# Fitting a minibinder to a bacterial YdhG-like protein

A tyrosine on a β-strand marks the binding site of this bacterial YdhG-like domain-containing protein, offering both an aromatic ring to pack against and a hydroxyl for hydrogen bonding.

Target sequence: MAAGANGDTESVANKTQPTGADVEEFLGTLTDDVTRADCGHLIDLMRAATGEPAAMWGPSIIGFGNRTYRYASGHHGNTALIGFAPRSTALVLYLSLDLDDHRDALQRLGKHRTGKGCLYIKRLADVDESELRALIESSVRAARALSADS

Starting minibinder, 71 residues: NASGRRVSRAFSSLPVEYQFQFQELSPKSKKALEEFAERQLKLNPGISDDKLVRKMMLRLKKKLPEWLAQQ

The predicted pose of the binder on its target:
């Protein structure tokens, strides 16, 4: 979240704003045709799973949908349901899944790496699309369960 | 182990922006937040996942300027 000096309540997200128009401009900056095509495919998958259009979350995160979070500490705001970013070495998927609960699916997925809450895929051709779609759908369900407004 | 699973789940439950900020940290700073989460579980094994996530968000926000300055 973007913030001025002290934005730990509601204003931490003010550094950038999501828009659909900026996504096409961002994709145009990608010089690798395979990466650009993979981003387009991920957009299709995540749009289908969320029912929401793609939007830029800052300079490189493509996010979908919106969920609220609100904690007793006063911490609150909005965030995307799911998103990804193309990086120089991989596509990084920001999932709301505990990936340890999805080991069988990850074994079937194909070539990947995991981090805390992130799935790293070099090329979509390396993975099974139906397994990836299922993980994305699970992520969206988990993210909706986290919403404070539900 | 059960504690490691709870910490991993709490990281997955962070808002996307906090997940992004965490991934930009050095390995040392990432470990510092992980160790913080583990300490919260040790101090209060009955802490809810929601409260653990909230404590991690607050800690990350408090430490982020310091951790970025060290990189």
């Amino acid at each position: 979240m973007a913030a001025g000096a002290n934005g730990d309540t509601e204003s931490v997200a003010n550094k950038t704003q999501p828009t659909g128009a900026d996504v096409e401009e961002f994709l145009g900056t990608l010089t690798d045709d395979v990466t650009r095509a993979d981003c387009g495919h991920l957009i299709d998958l995540m749009r289908a799973a969320t029912g929401e259009p793609a939007a830029m979350w800052g300079p490189s995160i493509i996010g979908f949908g919106n969920r609220t979070y609100r904690y007793a500490s006063g911490h609150h705001g909005n965030t995307a349901l799911i998103g990804f970013a193309p990086r120089s070495t991989a596509l990084v998927l920001y999932l709301s899944l505990d990936l340890d609960d999805h080991r069988d699916a990850l074994q079937r997925l194909g070539k990947h790496r995991t981090g805390k809450g992130c799935l790293y895929i070099k090329r979509l051709a390396d993975v099974d699309e139906s397994e990836l779609r299922a993980l994305i759908e699970s992520s969206v369900r988990a993210a909706r369960a986290l919403s404070a407004d539900s | 182990n059960a504690s490691g699973r709870r910490v991993s789940r709490a990281f997955s439950s962070l808002p996307v922006e906090y997940q992004f900020q965490f991934q930009e940290l050095s390995p040392k700073s990432k470990k510092a937040l992980e160790e913080f989460a583990e300490r919260q579980l040790k101090l209060n094994p009955g802490i809810s996942d929601d409260k653990l996530v909230r404590k991690m968000m607050l800690r990350l926000k408090k430490k982020l300027p310091e951790w970025l300055a060290q990189q």

All structures and binding effects here are computed predictions, not measurements.

That tyrosine, target Tyr94, meets the binder's helix 2. Helix 1 lies along the target loop containing Leu97 and Asp98, and helix 4 covers target Tyr69 and Tyr71. Residues belong to the binder unless marked as the target's. Each mutant is made from and compared with the current lead, the best design so far.

## Mutant 1

Problem: In what direction, if any, would Arg54→Ser with Leu58→Arg move binding?

Solution: Predicted binding stays put, and the starting design remains the current lead. On helix 4, position 54 trades packing on target Tyr71 for a hydrogen bond to target Ser73, while Arg58 gains a salt bridge to target Asp8. Gains and losses may cancel.

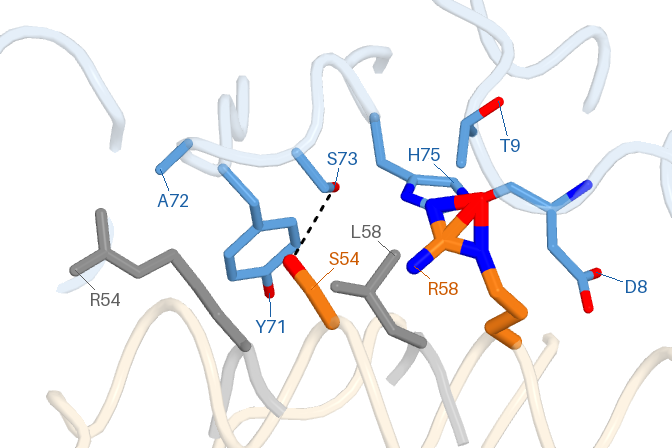
Arg54→Ser and Leu58→Arg near target Asp8, Tyr71 and Ser73, with old side chains gray, new ones orange and target residues blue. These views use one predicted model apiece and draw its polar contacts as dashes; the text counts only contacts that most of the models share.

## Mutant 2

Problem: What would you expect Glu24→Met to do to binding strength, if anything?

Solution: It is predicted to weaken it. Glu24 on helix 2 forms a salt bridge with target Arg87, which uncharged methionine cannot replace. That loss may explain why the mutant cannot be placed reliably on the target.

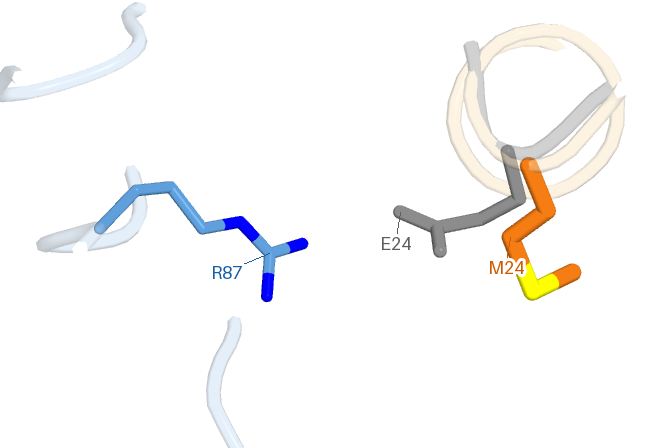
Glu24→Met beside target Arg87.

## Mutant 3

Problem: Does Pro15→Gln with Val53→Glu leave affinity intact?

Solution: No, predicted affinity drops. Pro15, in the loop before helix 2, rests against target Tyr69 and Thr79, while Val53 on helix 4 has no steady partner. The mutant's placement is uncertain. Proline's rigid ring may shape the loop, but either mutation could be responsible.

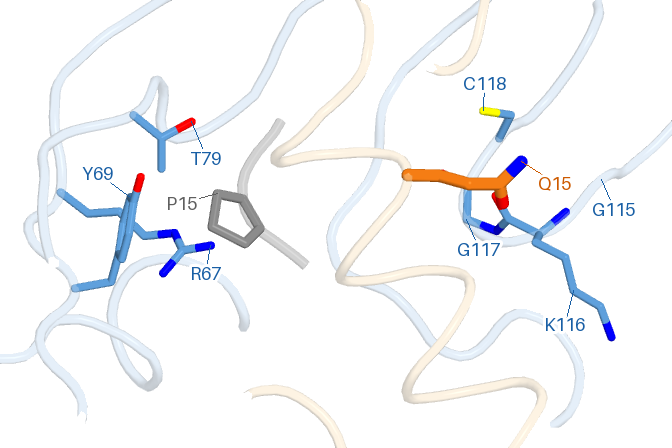
Pro15→Gln near target Arg67, Tyr69 and Thr79.

## Mutant 4

Problem: How does Ser13→Arg rate: helpful, harmful or neutral?

Solution: It is predicted to help greatly and becomes the current lead. This helix 1 position still touches target Leu146 and adds a backbone hydrogen bond to target Arg67, while Gln19 reaches target Gly117. Since the bond uses the backbone, the longer side chain may act by settling the helix end.

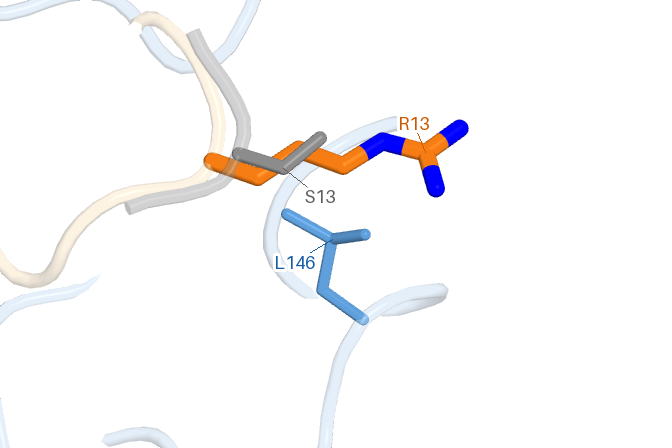
Ser13→Arg beside target Leu146.

## Mutant 5

Problem: Is Ser12→Val likely to harm binding?

Solution: Yes, the predicted harm is large. On helix 1, valine keeps serine's contact with target Leu97 and adds target Ser96, but contacts rearrange elsewhere, and Gln19 leaves target Gly117. A side chain branching so near the backbone may fit poorly against this loop.

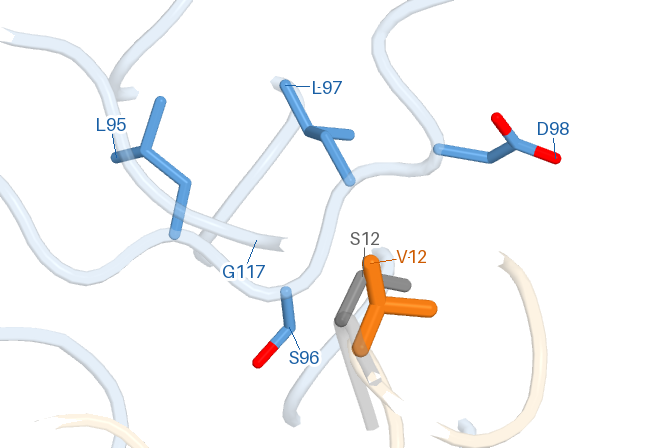
Ser12→Val near target Ser96, Leu97 and Gly117.

## Mutant 6

Problem: Which way, if any, would Arg9→His with Pro15→Gln move binding?

Solution: Sharply downward, in the prediction. Arg9 on helix 1 leans on target Asp98, and Pro15 on target Tyr69 and Thr79. Without them, no convincing bound arrangement emerges. Suspicion again falls on losing the proline, though neither pairing isolates it.

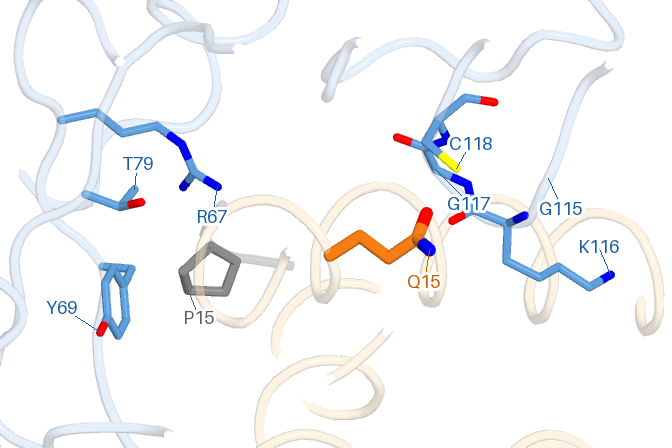
Pro15→Gln beside target Tyr69 and Thr79.

## Mutant 7

Problem: What effect on binding, if any, would you expect from Tyr18→Gln?

Solution: Much weaker binding is predicted. Tyr18 on helix 2 only grazes target Ala13, Tyr69 and Tyr71. Glutamine makes no lasting contact, and the binder sits differently. Such light contacts hardly explain the loss, so the ring may instead support the binder's own shape.

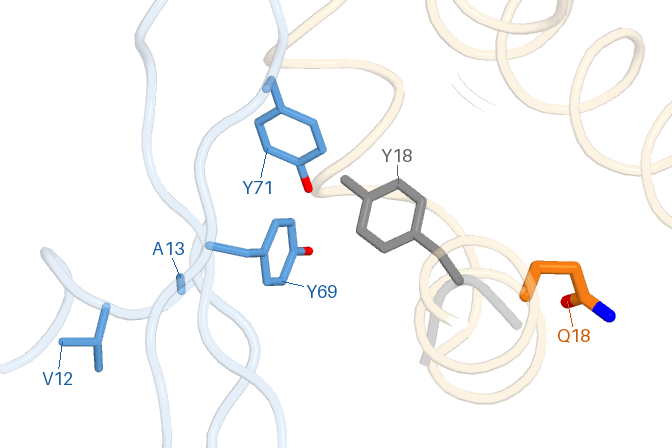
Tyr18→Gln near target Ala13, Tyr69 and Tyr71.

## Mutant 8

Problem: Does Arg54→Glu leave affinity unchanged?

Solution: No, predicted affinity increases, and this becomes the current lead. Arg54 packs along target Arg70, Tyr71 and Ala72, bringing two positive charges together. Glutamate removes that repulsion, stays on target Tyr71 and hydrogen-bonds to target Ser73. Serine makes that bond in mutant 1 without a net gain, so negative charge or retained packing probably matters too.

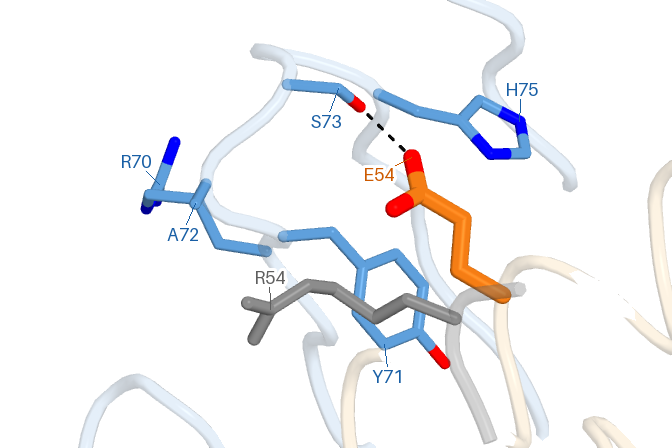
Arg54→Glu near target Arg70, Tyr71 and Ser73.

## Mutant 9

Problem: Is Ser8→Asn with Glu17→Leu helpful, harmful or neutral?

Solution: Neutral, as modelled, so neither is kept. On helix 1, Ser8 only brushes target Asp98, whereas Asn8 hydrogen-bonds to target Asp100 and Lys116. On helix 2, Leu17 still touches target Thr16 but loses target Trp57 and the hydrogen bond to target Thr79. The changes may offset each other.

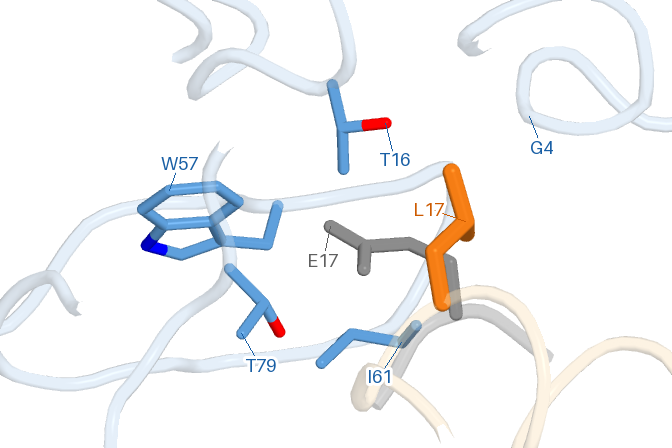
Glu17→Leu near target Thr16, Trp57 and Thr79.

## Mutant 10

Problem: Is Asp50→Phe likely to be harmful to binding?

Solution: Yes, predicted binding is far weaker. Both side chains rest on target Tyr71 from helix 4, but with phenylalanine, Glu54 loses its bond to target Ser73. The bulky ring may displace the helix, or the negative charge may be missed near target Arg70.

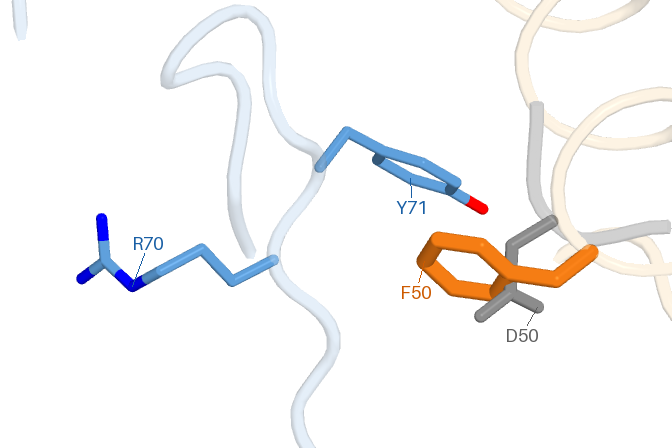
Asp50→Phe beside target Arg70 and Tyr71.

## Mutant 11

Problem: In what direction, if any, would Gln23→Met move binding?

Solution: Far downward, by prediction. Gln23 on helix 2 touches target Cys118 and hydrogen-bonds to target Tyr120 and the backbone of target Lys116. Methionine packs against target Cys118 and Tyr120 but makes neither bond, suggesting that similar length cannot substitute for the polar amide.

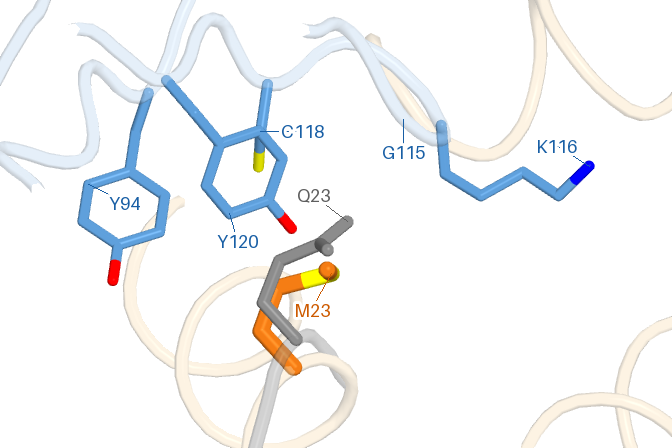
Gln23→Met near target Lys116, Cys118 and Tyr120.

## Mutant 12

Problem: What would you expect Gln23→Ala with Met57→Arg to do to binding?

Solution: The pair is predicted to weaken it greatly. Ala23 loses glutamine's bonds, instead touching target Tyr94 and bonding through its backbone to target Arg87. On helix 4, Arg57 keeps target Tyr71 but loses target Tyr69. The binder shifts, and Val16 and Gln19 leave target Tyr94. Neither mutation can be blamed alone.

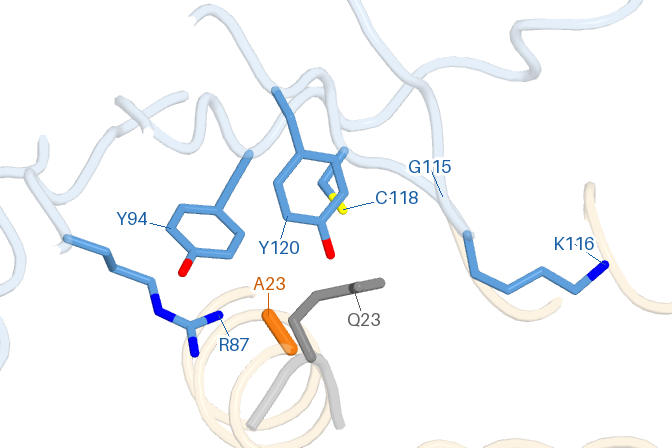
Gln23→Ala near target Arg87, Tyr94 and Tyr120.

## Mutant 13

Problem: Does Val16→Ile leave affinity intact?

Solution: Yes, predicted affinity is intact, and valine stays. At the start of helix 2, both residues contact target Ile61, Ala80 and Tyr94 and form a backbone hydrogen bond to target Thr79. The larger isoleucine also reaches target Ile82, with no evident benefit.

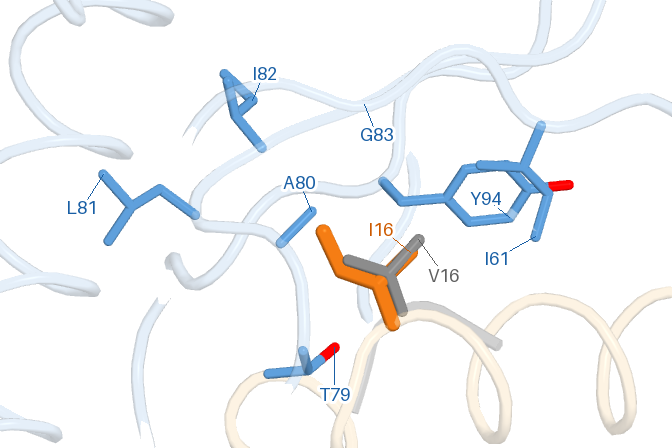
Val16→Ile among target Ile61, Ala80, Ile82 and Tyr94.

## Mutant 14

Problem: How does Gln19→Arg with Phe20→Asp rate: helpful, harmful or neutral?

Solution: Helpful, by prediction, and the pair joins the current lead. Both helix 2 positions stay against target Tyr94. Arg19 adds hydrogen bonds to the backbone of target Leu95 and Gly117. Asp20 keeps target Ile61 and loses target Ala85, but forms a salt bridge with target Arg87 and a hydrogen bond to target Tyr94. These polar pairings plausibly outweigh the lost ring and Arg5's lost salt bridge to target Asp98, though the credit cannot be divided.

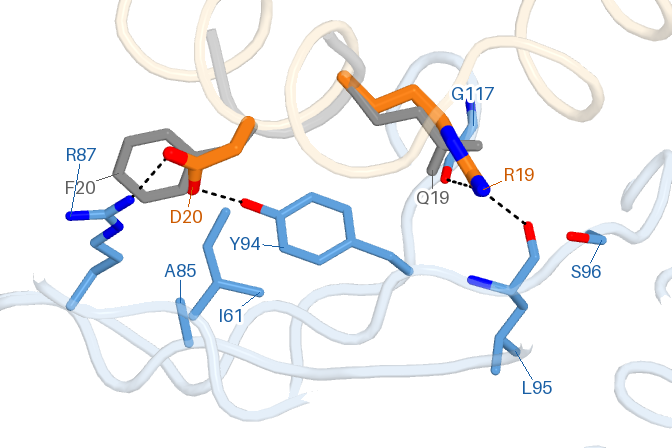
Gln19→Arg and Phe20→Asp near target Arg87, Tyr94, Leu95 and Gly117.

## Mutant 15

Problem: Is Arg13→Tyr likely to harm binding?

Solution: No, it is predicted to be neutral, and arginine stays. Tyrosine preserves both the backbone bond to target Arg67 and the packing on target Leu146. This suggests that size matters more than positive charge here.

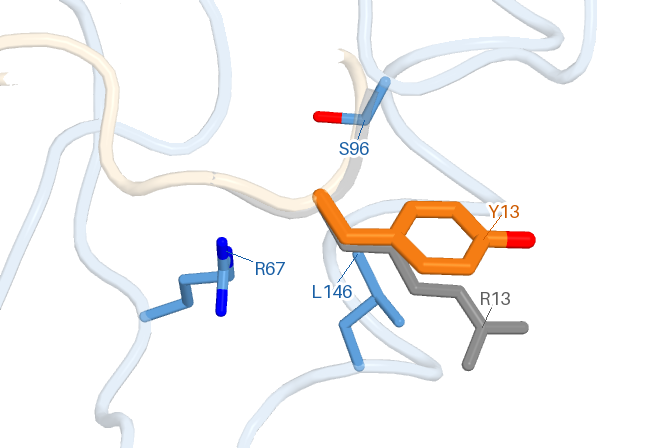
Arg13→Tyr near target Arg67 and Leu146.

## Mutant 16

Problem: Which way, if any, would Ser12→Ala move binding?

Solution: Neither way, as computed, so the current lead stands. Alanine lies against target Ser96 and Leu97 just as serine does, so the hydroxyl appears dispensable.

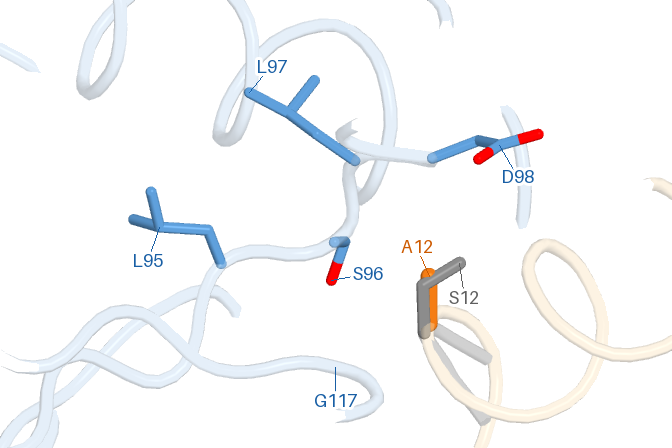
Ser12→Ala beside target Ser96 and Leu97.

## Mutant 17

Problem: What would you expect Ser12→Pro to do to binding strength, if anything?

Solution: Little or nothing is predicted, and serine stays. Proline holds the contacts with target Ser96 and Leu97 and adds target Gly117, while Glu34 leaves target Lys116. Its compact ring may fit where valine's branches do not, although valine is tested in an earlier lead.

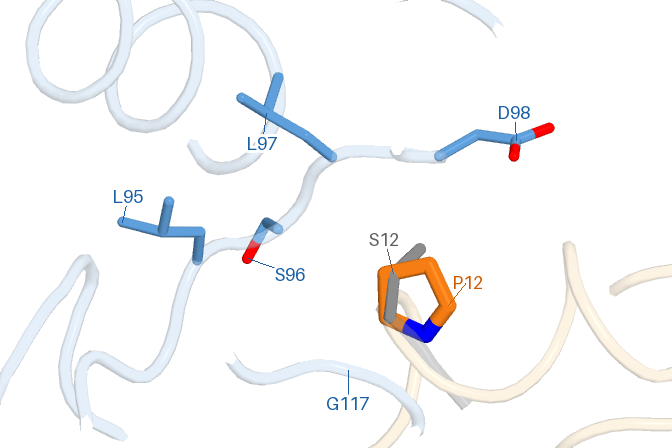
Ser12→Pro near target Ser96, Leu97 and Gly117.

## Mutant 18

Problem: Does Arg13→Gln with Phe22→Gln leave affinity intact?

Solution: No, predicted affinity drops. Gln13 retains arginine's contacts with target Arg67 and Leu146. On helix 2, however, Gln22 only skims target Lys116, where Phe22 packs steadily. Losing the ring against the lysine is the likelier cause, though it is not tested alone.

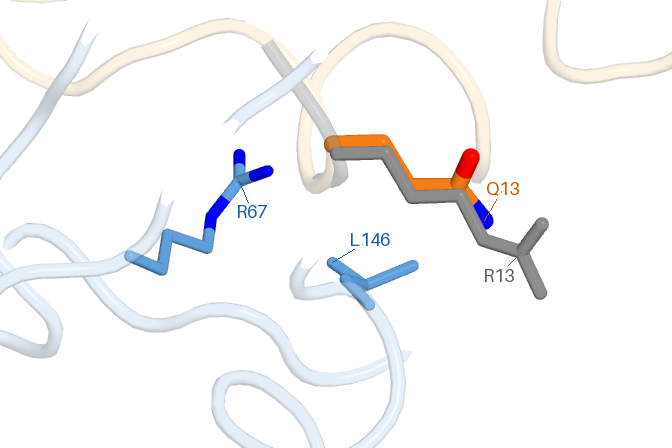
Arg13→Gln near target Arg67 and Leu146.

## Mutant 19

Problem: Is Glu54→Leu with Lys61→Ser helpful, harmful or neutral?

Solution: Very harmful, in the prediction. On helix 4, Glu54 touches target Tyr71 and bonds to target Ser73, while Lys61 has no steady partner. The mutant finds no dependable placement. Leucine lacks both glutamate's charge and its hydrogen bonding, a plausible cause, but Lys61→Ser may contribute.

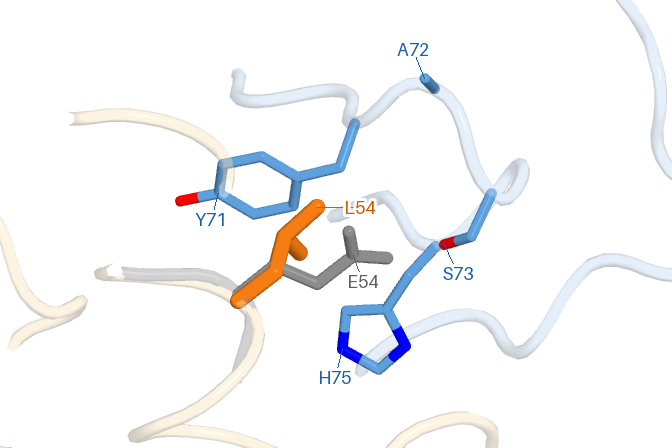
Glu54→Leu near target Tyr71 and Ser73.

## What this target wants from a binder

The best design overall is mutant 14, which carries Ser13→Arg, Gln19→Arg, Phe20→Asp and Arg54→Glu. Its interface is confidently modelled, and it is predicted to bind far better than the start.

Final sequence: NASGRRVSRAFSRLPVEYRDQFQELSPKSKKALEEFAERQLKLNPGISDDKLVEKMMLRLKKKLPEWLAQQ

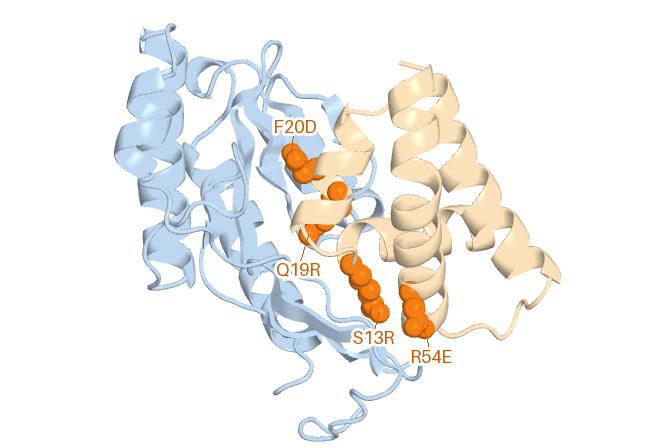
The whole final complex, with the target pale blue, the binder pale orange and side chains that differ from the start as orange spheres.

The predictions favor a helix 2 that combines packing on target Tyr94 with matched polar groups. That means valine or isoleucine at 16, Arg19 reaching the target backbone together with Asp20, and acids at 20 and 24 facing target Arg87. They also favor keeping the rings of Tyr18 and, less certainly, Pro15 and Phe22. Glutamine is preferred at 23, although in the final design it packs on target Val92 and Tyr94 without its earlier hydrogen bonds.

On helix 1, the predictions favor serine, alanine or proline at 12 and a large residue, arginine or tyrosine, at 13 beside target Leu146. On helix 4, they favor acids at 50 and 54 around target Tyr71, with Met57 spanning target Tyr69 and Tyr71.

They argue against valine at 12, a positive charge at 54, and hydrophobic replacements at 23, 24, 50 and probably 54. An added contact alone is a poor guide, since several mutants gain one without any predicted improvement in binding.